# Side-chain replacements in a nanobody designed against a DUF6894 protein

The target is a DUF6894 family protein from Methylobacterium, and the sequence used may represent one domain of it.

Target sequence: MPRFFIDTDDGRMTVTDEDGYELANVRAARDLAVRALCEMTQGDPGPADRRALSARVRSADGRTLYSVALTLTGEWWTAPHAA

The binder is a nanobody (VHH) of 124 residues.

Starting sequence: QVQLVESGGGLVQAGGSLTLSCVASGRTSSLFAMGWFRQAPGKEREFVAAIHLSLDVTNYADSVKGRFTISRDDAKNTVYLQMNSLKPEETAVYYCAARAKFGNYSKPEYYDYWGQGTQVTVSS

Folding the sequences together gives this model.
């Protein structure tokens, strides 16, 4: 099976995939990357109103084949402490 | 916190089979993946196998591919390593490890939790 590399960035740390994944095709690699991003959002949302996570699928020769991002953009329509 | 307890180690003849188990307890819902590493006397700890707990993706070191199988039982928070066609050079302490984040599955620094290890001895 071909090997794909999935790099991630959670806004605080960038991880370059040095291992890679043996997957049937690029769609499988895309699906894994999207699911990894979704799992990275689980847990405490934190206080920030802006957050970005991203992933990049690379081929074995280093070419970018797919990229995906999840963004949180919140906007207060009242003061957070207003009565 | 997560605790990992390995079992199933022991003495086996070359060409034999053995199944290791790793039971995770504590805040296991936060775990992203679990894996197995091994360390022979005088050698560095090396990657054996890993499984992503929600994505059903498995990875193996080249030296064990086709002979070892990692699997899981989510109902019991347990991960297994089935080792077939064992070789004397696979004598080592086998460690279960777990991690809460996506990353390089073969790199020990990406694993947040470690078991105590279980000895596997393969006699010639």
């Amino acid at each position: 099976m071909p090997r794909f590399f999935i790099d991630t960035d959670d806004g605080r740390m960038t991880v370059t995939d040095e291992d890679g994944y043996e997957l049937a095709n690029v769609r499988a690699a895309r699906d894994l990357a999207v699911r990894a991003l979704c799992e990275m959002t689980q847990g405490d949302p934190g206080p920030a109103d802006r957050r970005a996570l991203s992933a990049r699928v690379r081929s074995a020769d280093g070419r970018t084949l797919y990229s995906v991002a999840l963004t949180l953009t919140g906007e207060w329509w009242t003061a957070p402490h207003a009565a | 916190q997560v605790q990992l307890v390995e079992s199933g180690g022991g003495l086996v003849q070359a060409g034999g089979s053995l199944t290791l188990s790793c039971v995770a307890s504590g805040r296991t819902s936060s775990l992203f993946a679990m894996g197995w590493f091994r360390q022979a006397p005088g050698k560095e700890r090396e990657f054996v196998a890993a499984i992503h707990l929600s994505l059903d993706v498995t990875n193996y070191a080249d030296s064990v591919k086709g002979r070892f199988t990692i699997s899981r039982d989510d109902a019991k928070n347990t991960v297994y390593l089935q080792m077939n066609s064992l070789k004397p050079e696979e004598t080592a302490v086998y460690y279960c490890a777990a991690r809460a984040k996506f990353g390089n599955y073969s790199k020990p620094e990406y694993y947040d939790y470690w078991g105590q290890g279980t000895q596997v001895t393969v006699s010639s």

The site on the target spans a strand (Ile6 to Thr8), an acid-rich loop region (Val15 to Leu23) and a helical face (Leu32 to Gln42). All structures and binding outcomes here are computed, and none comes from an assay. Each variant is built on and compared with the template, the best design up to that point. Replacements always refer to the binder, and numbering runs sequentially along each chain rather than following an antibody scheme.

## CDR2 and CDR3 along the target's loop region

Val57Ile + Ala100Arg alters a CDR2 valine that rests against target Tyr21 and Leu32, and a CDR3 alanine with no lasting contact. The variant shows essentially unchanged predicted binding and is not kept. Ile57 meets target Leu23 and Leu32, Arg100 finds no steady partner, and binder Tyr105 loses its hydrogen bond to target Arg3.

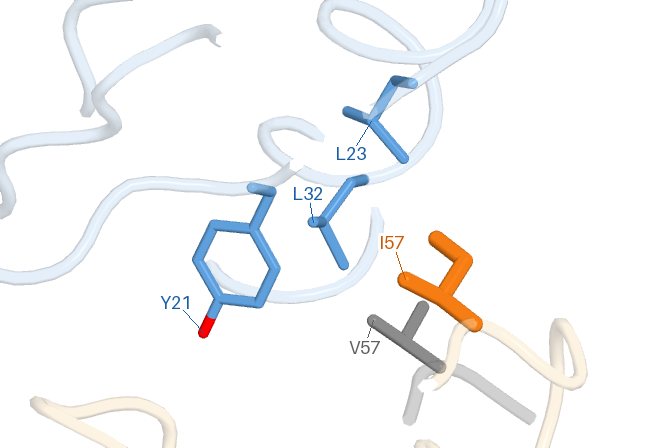
Val57Ile beside target Tyr21, Leu23 and Leu32, with the old side chain gray, the new one orange and target residues blue. Only one of the repeated predictions is pictured each time, with dashes for its possible hydrogen bonds; the discussion ignores those that don't recur across predictions.

Asn59Glu + Phe102Tyr changes a CDR2 residue lying on target Tyr21 and a CDR3 ring that touches target Ile6, Thr8, Tyr21 and Ala36. The change is predicted to hurt binding. The variant cannot be placed reliably on the target. An added acid near an acidic loop could be responsible, as could a hydroxyl in a largely nonpolar site.

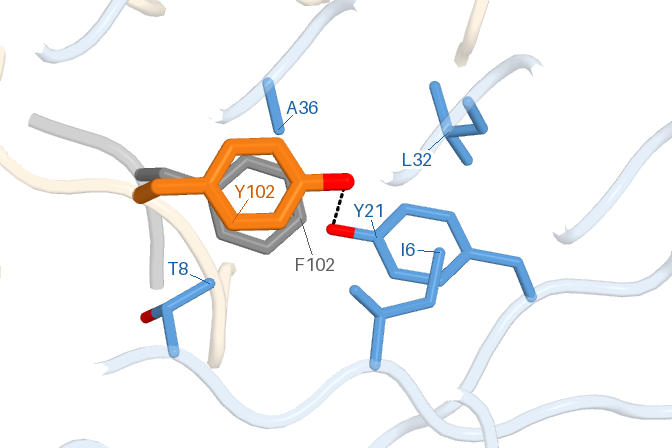
Phe102Tyr with target Ile6, Thr8, Tyr21, Leu32 and Ala36.

Tyr110Trp enlarges a CDR3 ring that sits against target Val15. The predicted binding outlook is neutral, and the template stands. The indole reaches target Met13 as well as Val15, but the bond from binder Tyr105 to target Arg3 disappears, perhaps offsetting the extra contact.

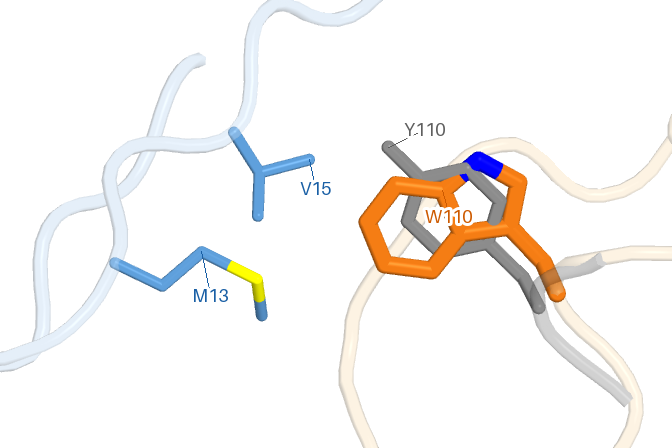
Tyr110Trp with target Met13 and Val15.

Tyr105Pro replaces a CDR3 residue that lies across target Asp19 and Tyr21 and hydrogen-bonds to Arg3, Asp19 and the Gly20 backbone. The predicted outcome is a large loss of affinity, with no dependable binding geometry. Proline lacks both the aromatic ring and a backbone NH, and it restricts the loop's shape, so it probably disrupts several interactions at once.

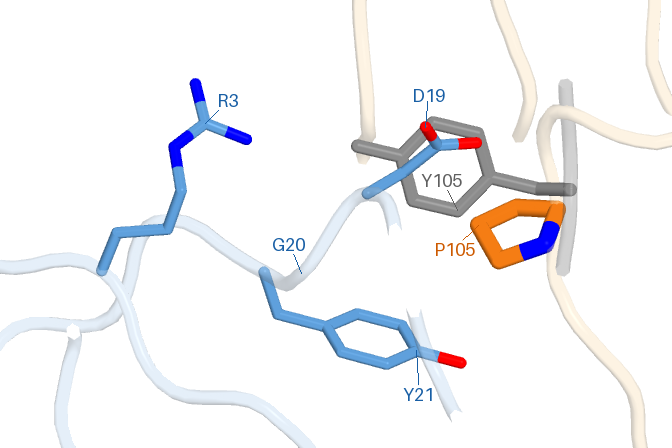
Tyr105Pro with target Arg3, Asp19, Gly20 and Tyr21.

Asn104Tyr alters the neighboring residue, which hydrogen-bonds to the backbone of target Thr16, Glu18 and Asp19 and touches Asp17 and Glu18. This variant shows improved predicted binding and becomes the template. Tyr104 lies against target Val15 and Asp17 and forms hydrogen bonds with Thr8 and the Ile6 backbone. A long ring with a polar tip seems well suited to covering the loop while bonding to the strand.

Other contacts adjust as well. Binder Arg99 gains a salt bridge with target Glu39, and binder Phe32 reaches target Gln42. Binder Phe102 trades target Ile6 and Tyr21 for Glu39, while the bond from binder Tyr105 to target Arg3 is lost.

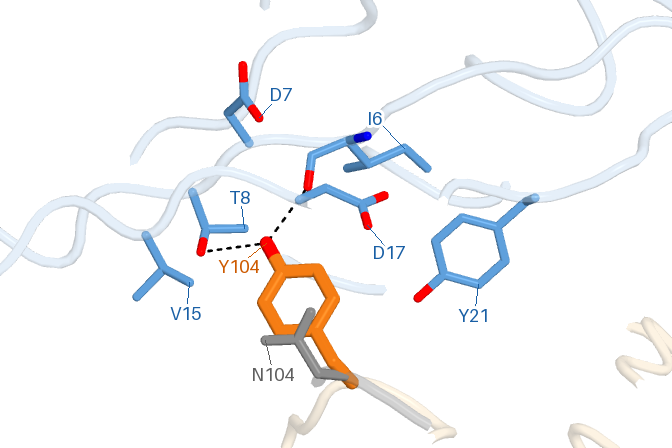
Asn104Tyr, with the old binder laid onto the new pose, beside target Ile6, Asp7, Thr8, Val15, Asp17 and Tyr21.

## CDR3 positions 100 to 106

Lys101Arg exchanges one basic side chain for another at a position with no persistent target contact. The change is computed to be neutral for binding and is not adopted. Arginine also finds no partner, which probably explains the lack of effect.

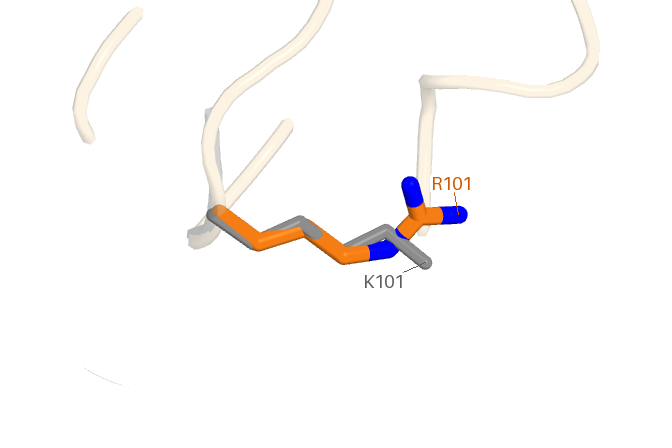
Lys101Arg, with no target residue close enough to be drawn.

Ala100Arg is next tested alone, at an alanine that now grazes target Gln42. The predicted outlook is strongly negative, and the complex is no longer modelled with confidence. Because this arginine was tolerated alongside Val57Ile on the starting design, the arrangement that comes with Tyr104 may leave less room for it.

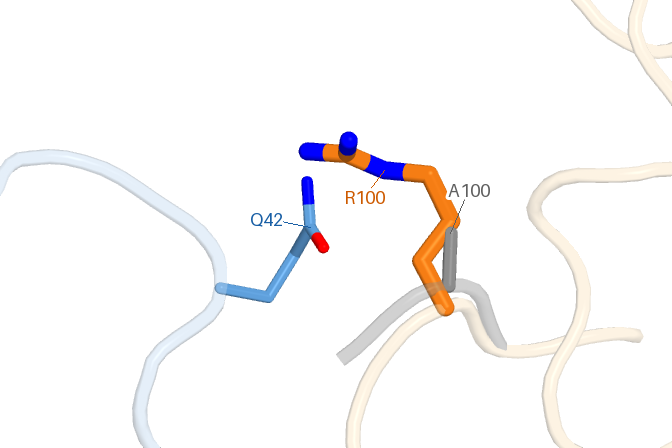
Ala100Arg beside target Gln42, with the variant laid onto the earlier design's pose.

Tyr104Ile removes the ring that bonds to target Ile6 and Thr8 and covers Val15 and Asp17. The prediction is a large loss of affinity. Ile104 only brushes target Asp19. A short, branched hydrocarbon apparently cannot substitute, having neither the reach nor a hydrogen-bonding group.

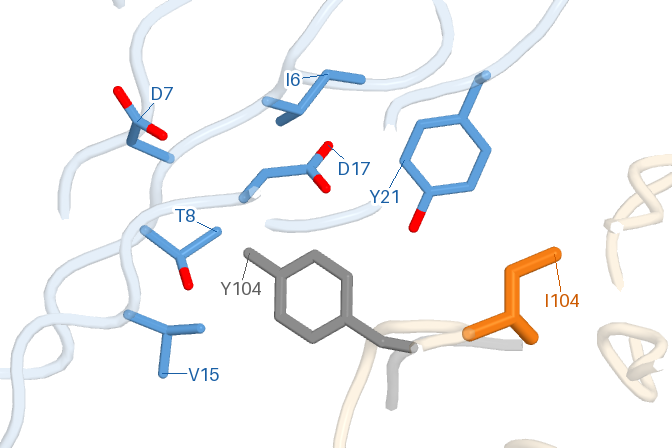
Tyr104Ile with target Ile6, Asp7, Thr8, Val15, Asp17 and Tyr21.

Tyr105Leu + Ser106Arg replaces the tyrosine that contacts target Asp19, Gly20 and Tyr21, along with a serine hydrogen-bonded to Asp19. The variant shows sharply reduced predicted binding, and its placement is uncertain. Losing the ring or crowding the serine's position could each account for this. A positive charge near the acidic loop is not enough to compensate.

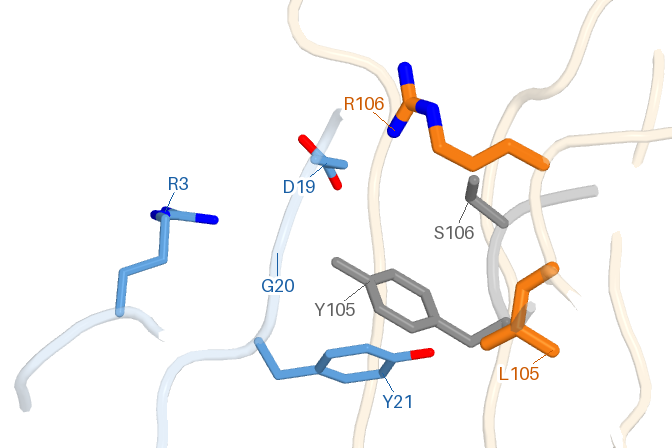
Tyr105Leu + Ser106Arg with target Arg3, Asp19, Gly20 and Tyr21.

## Positions around the target's helical face

Val57Ile + Lys101Arg combines a replacement at the valine, which now touches only target Leu23, with one at the lysine that has no steady contact. The change is predicted to help binding, and both replacements pass into the template. Ile57 spans target Leu23 and Leu32, whereas Arg101 remains without a partner. Since Lys101Arg alone was neutral, better filling of this hydrophobic patch by isoleucine is the likelier cause, although a joint effect is possible.

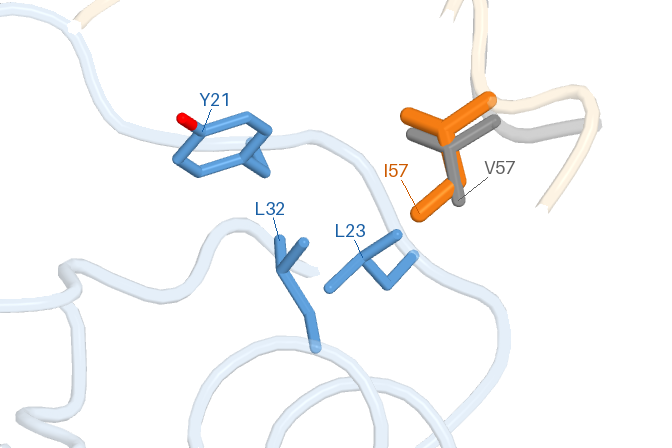
Val57Ile with target Tyr21, Leu23 and Leu32.

Arg99Met + Tyr110Trp alters the CDR3 arginine paired with target Glu39 and a tyrosine now in only marginal contact with target Val15. The computed outlook is strongly negative, with no well-defined complex. Methionine cannot form the salt bridge, which makes it the main suspect. Tyr110Trp was neutral earlier, but on a different template.

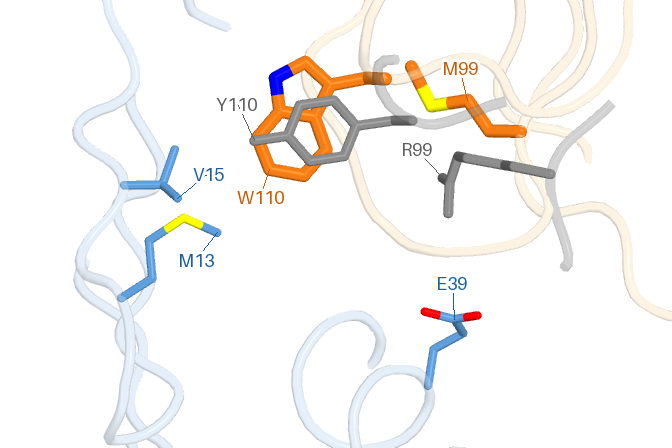
Arg99Met + Tyr110Trp with target Met13, Val15 and Glu39.

Phe32Tyr + Ile57Leu changes a CDR1 ring resting on target Glu39 and Gln42, and the isoleucine between target Leu23 and Leu32. The expected outcome is a large loss of affinity, and no trustworthy pose emerges. Both replacements are conservative, which suggests that at least one site is sensitive to an added hydroxyl or to altered branching.

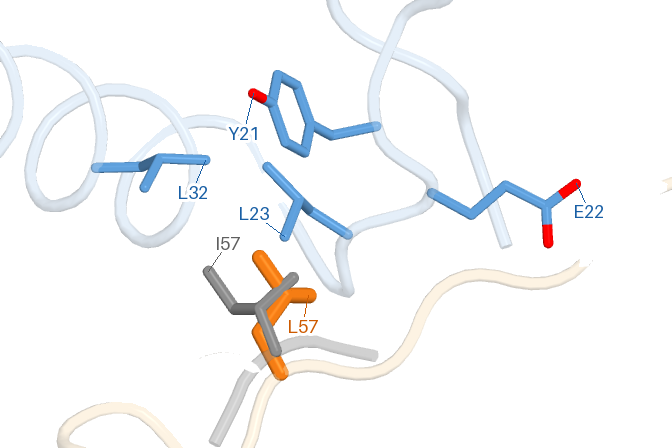
Ile57Leu with target Tyr21, Glu22, Leu23 and Leu32.

## The strand edge and the interface periphery

Tyr104Arg replaces the tyrosine that touches target Val15 and Asp17 and bonds to Thr8 and to the backbone of Ile6 and Thr8. The variant shows reduced predicted binding. Arg104 keeps the Val15 and Asp17 contacts and bonds to the Ile6 and Val15 backbone, but it loses Thr8. Its length and polar end probably mimic tyrosine in part, consistent with a milder loss than isoleucine caused.

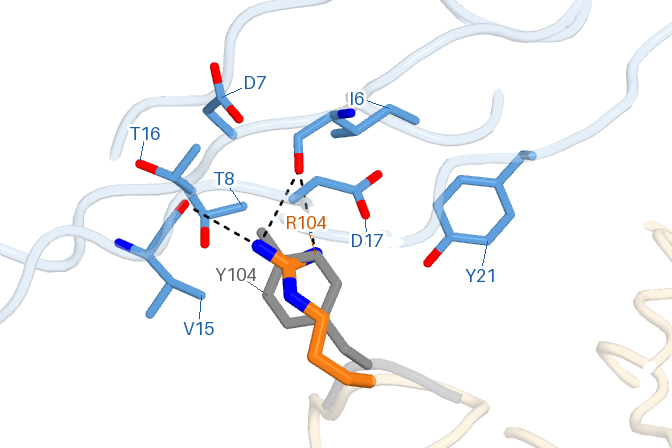
Tyr104Arg with target Ile6, Asp7, Thr8, Val15, Thr16, Asp17 and Tyr21.

Ala100Arg returns on the template carrying Ile57 and Arg101, where the alanine still just reaches target Gln42. The change is predicted to hurt binding severely, again leaving the pose unresolved. Ile57 is therefore unlikely to explain the earlier tolerance, and the conflict more probably comes with Tyr104.

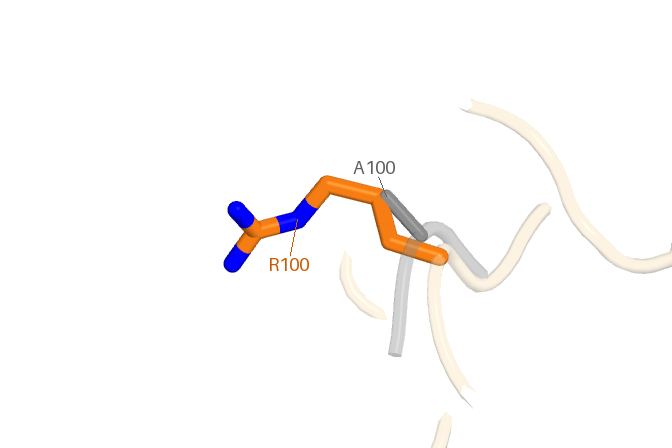
Ala100Arg, with the variant laid onto the earlier design's pose and no target residue close enough to be drawn.

Ala33Tyr places a large ring at a CDR1 position that makes no regular target contact. The predicted outlook is strongly negative, and the binder has no reliable placement. The contacts do not explain this, though the ring may disturb the packing of the binder's own loops.

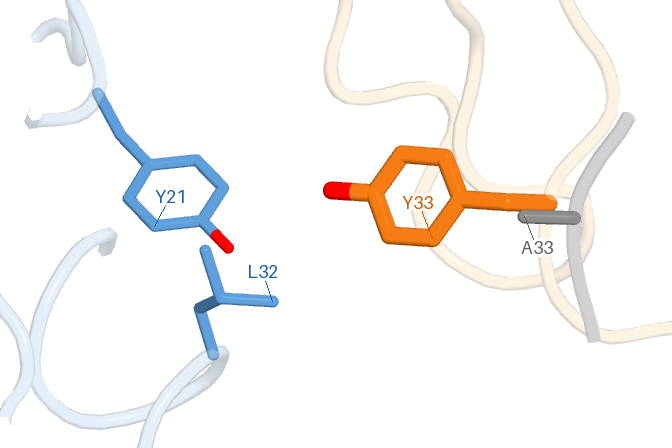
Ala33Tyr with target Tyr21 and Leu32.

Ile57Leu + Tyr104Ser alters both the contact with target Leu23 and Leu32 and the tyrosine linking target Ile6 and Thr8 to Val15 and Asp17. The prediction is a large loss of affinity, and the binder shifts on the target. Leu57 meets target Tyr21 and Leu32, while Ser104 bonds only to the target's Glu18 backbone.

Binder Ser54 and Phe102 regain contacts seen in the starting design. However, binder Phe32, His52 and Lys65 separate from target Gln42, Arg35 and Glu22, respectively. Serine is probably too short to reach the strand, but Ile57Leu may share the responsibility.

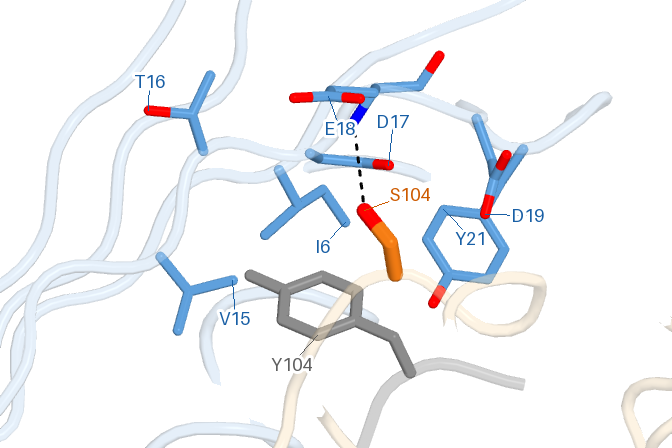
Tyr104Ser with target Ile6, Val15, Thr16, Asp17, Glu18, Asp19 and Tyr21.

## The complete interface

The best design carries Val57Ile + Lys101Arg + Asn104Tyr. Its predicted binding is far better than that of the starting design, and its interface is modelled with moderate confidence.

Final sequence: QVQLVESGGGLVQAGGSLTLSCVASGRTSSLFAMGWFRQAPGKEREFVAAIHLSLDITNYADSVKGRFTISRDDAKNTVYLQMNSLKPEETAVYYCAARARFGYYSKPEYYDYWGQGTQVTVSS

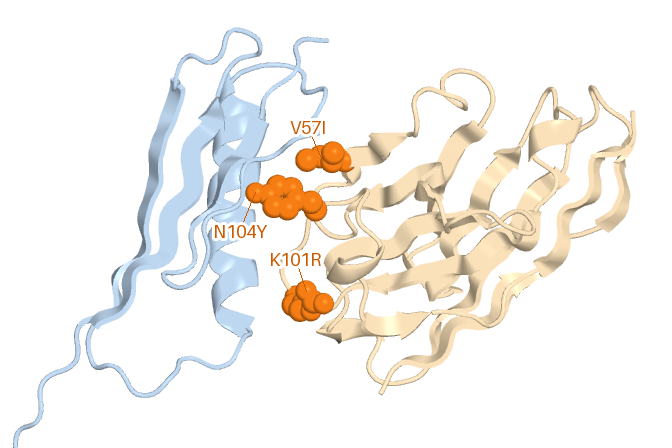
The whole final complex, with the target pale blue, the binder pale orange and side chains that differ from the start as orange spheres.

The predictions favor a long aromatic side chain with a hydrogen-bonding tip at binder position 104, joining the target's strand to its loop. They also favor hydrophobic residues against target Leu32: binder Leu55 and Ile57, the latter reaching target Leu23 too. Binder Phe32 and Phe102 cover the helical face, where binder His52 and Arg99 provide polar partners for target Glu39.

Along the acidic loop, the favored design keeps an aromatic Tyr105 over target Asp19 and Tyr21, and a small polar Ser106 bonded to Asp19. Binder Lys107 and Lys65 form salt bridges with target Glu18 and Glu22, although neither lysine was varied.

The predictions disfavor proline at binder position 105, isoleucine or arginine in place of Tyr104, a bulky ring at 33, and arginine at 100 once Tyr104 is present. Replacements at 32, 59, 99, 102 and 106, like leucine at 57 or 105 and serine at 104, fare poorly only as tested in pairs, so their individual costs remain uncertain.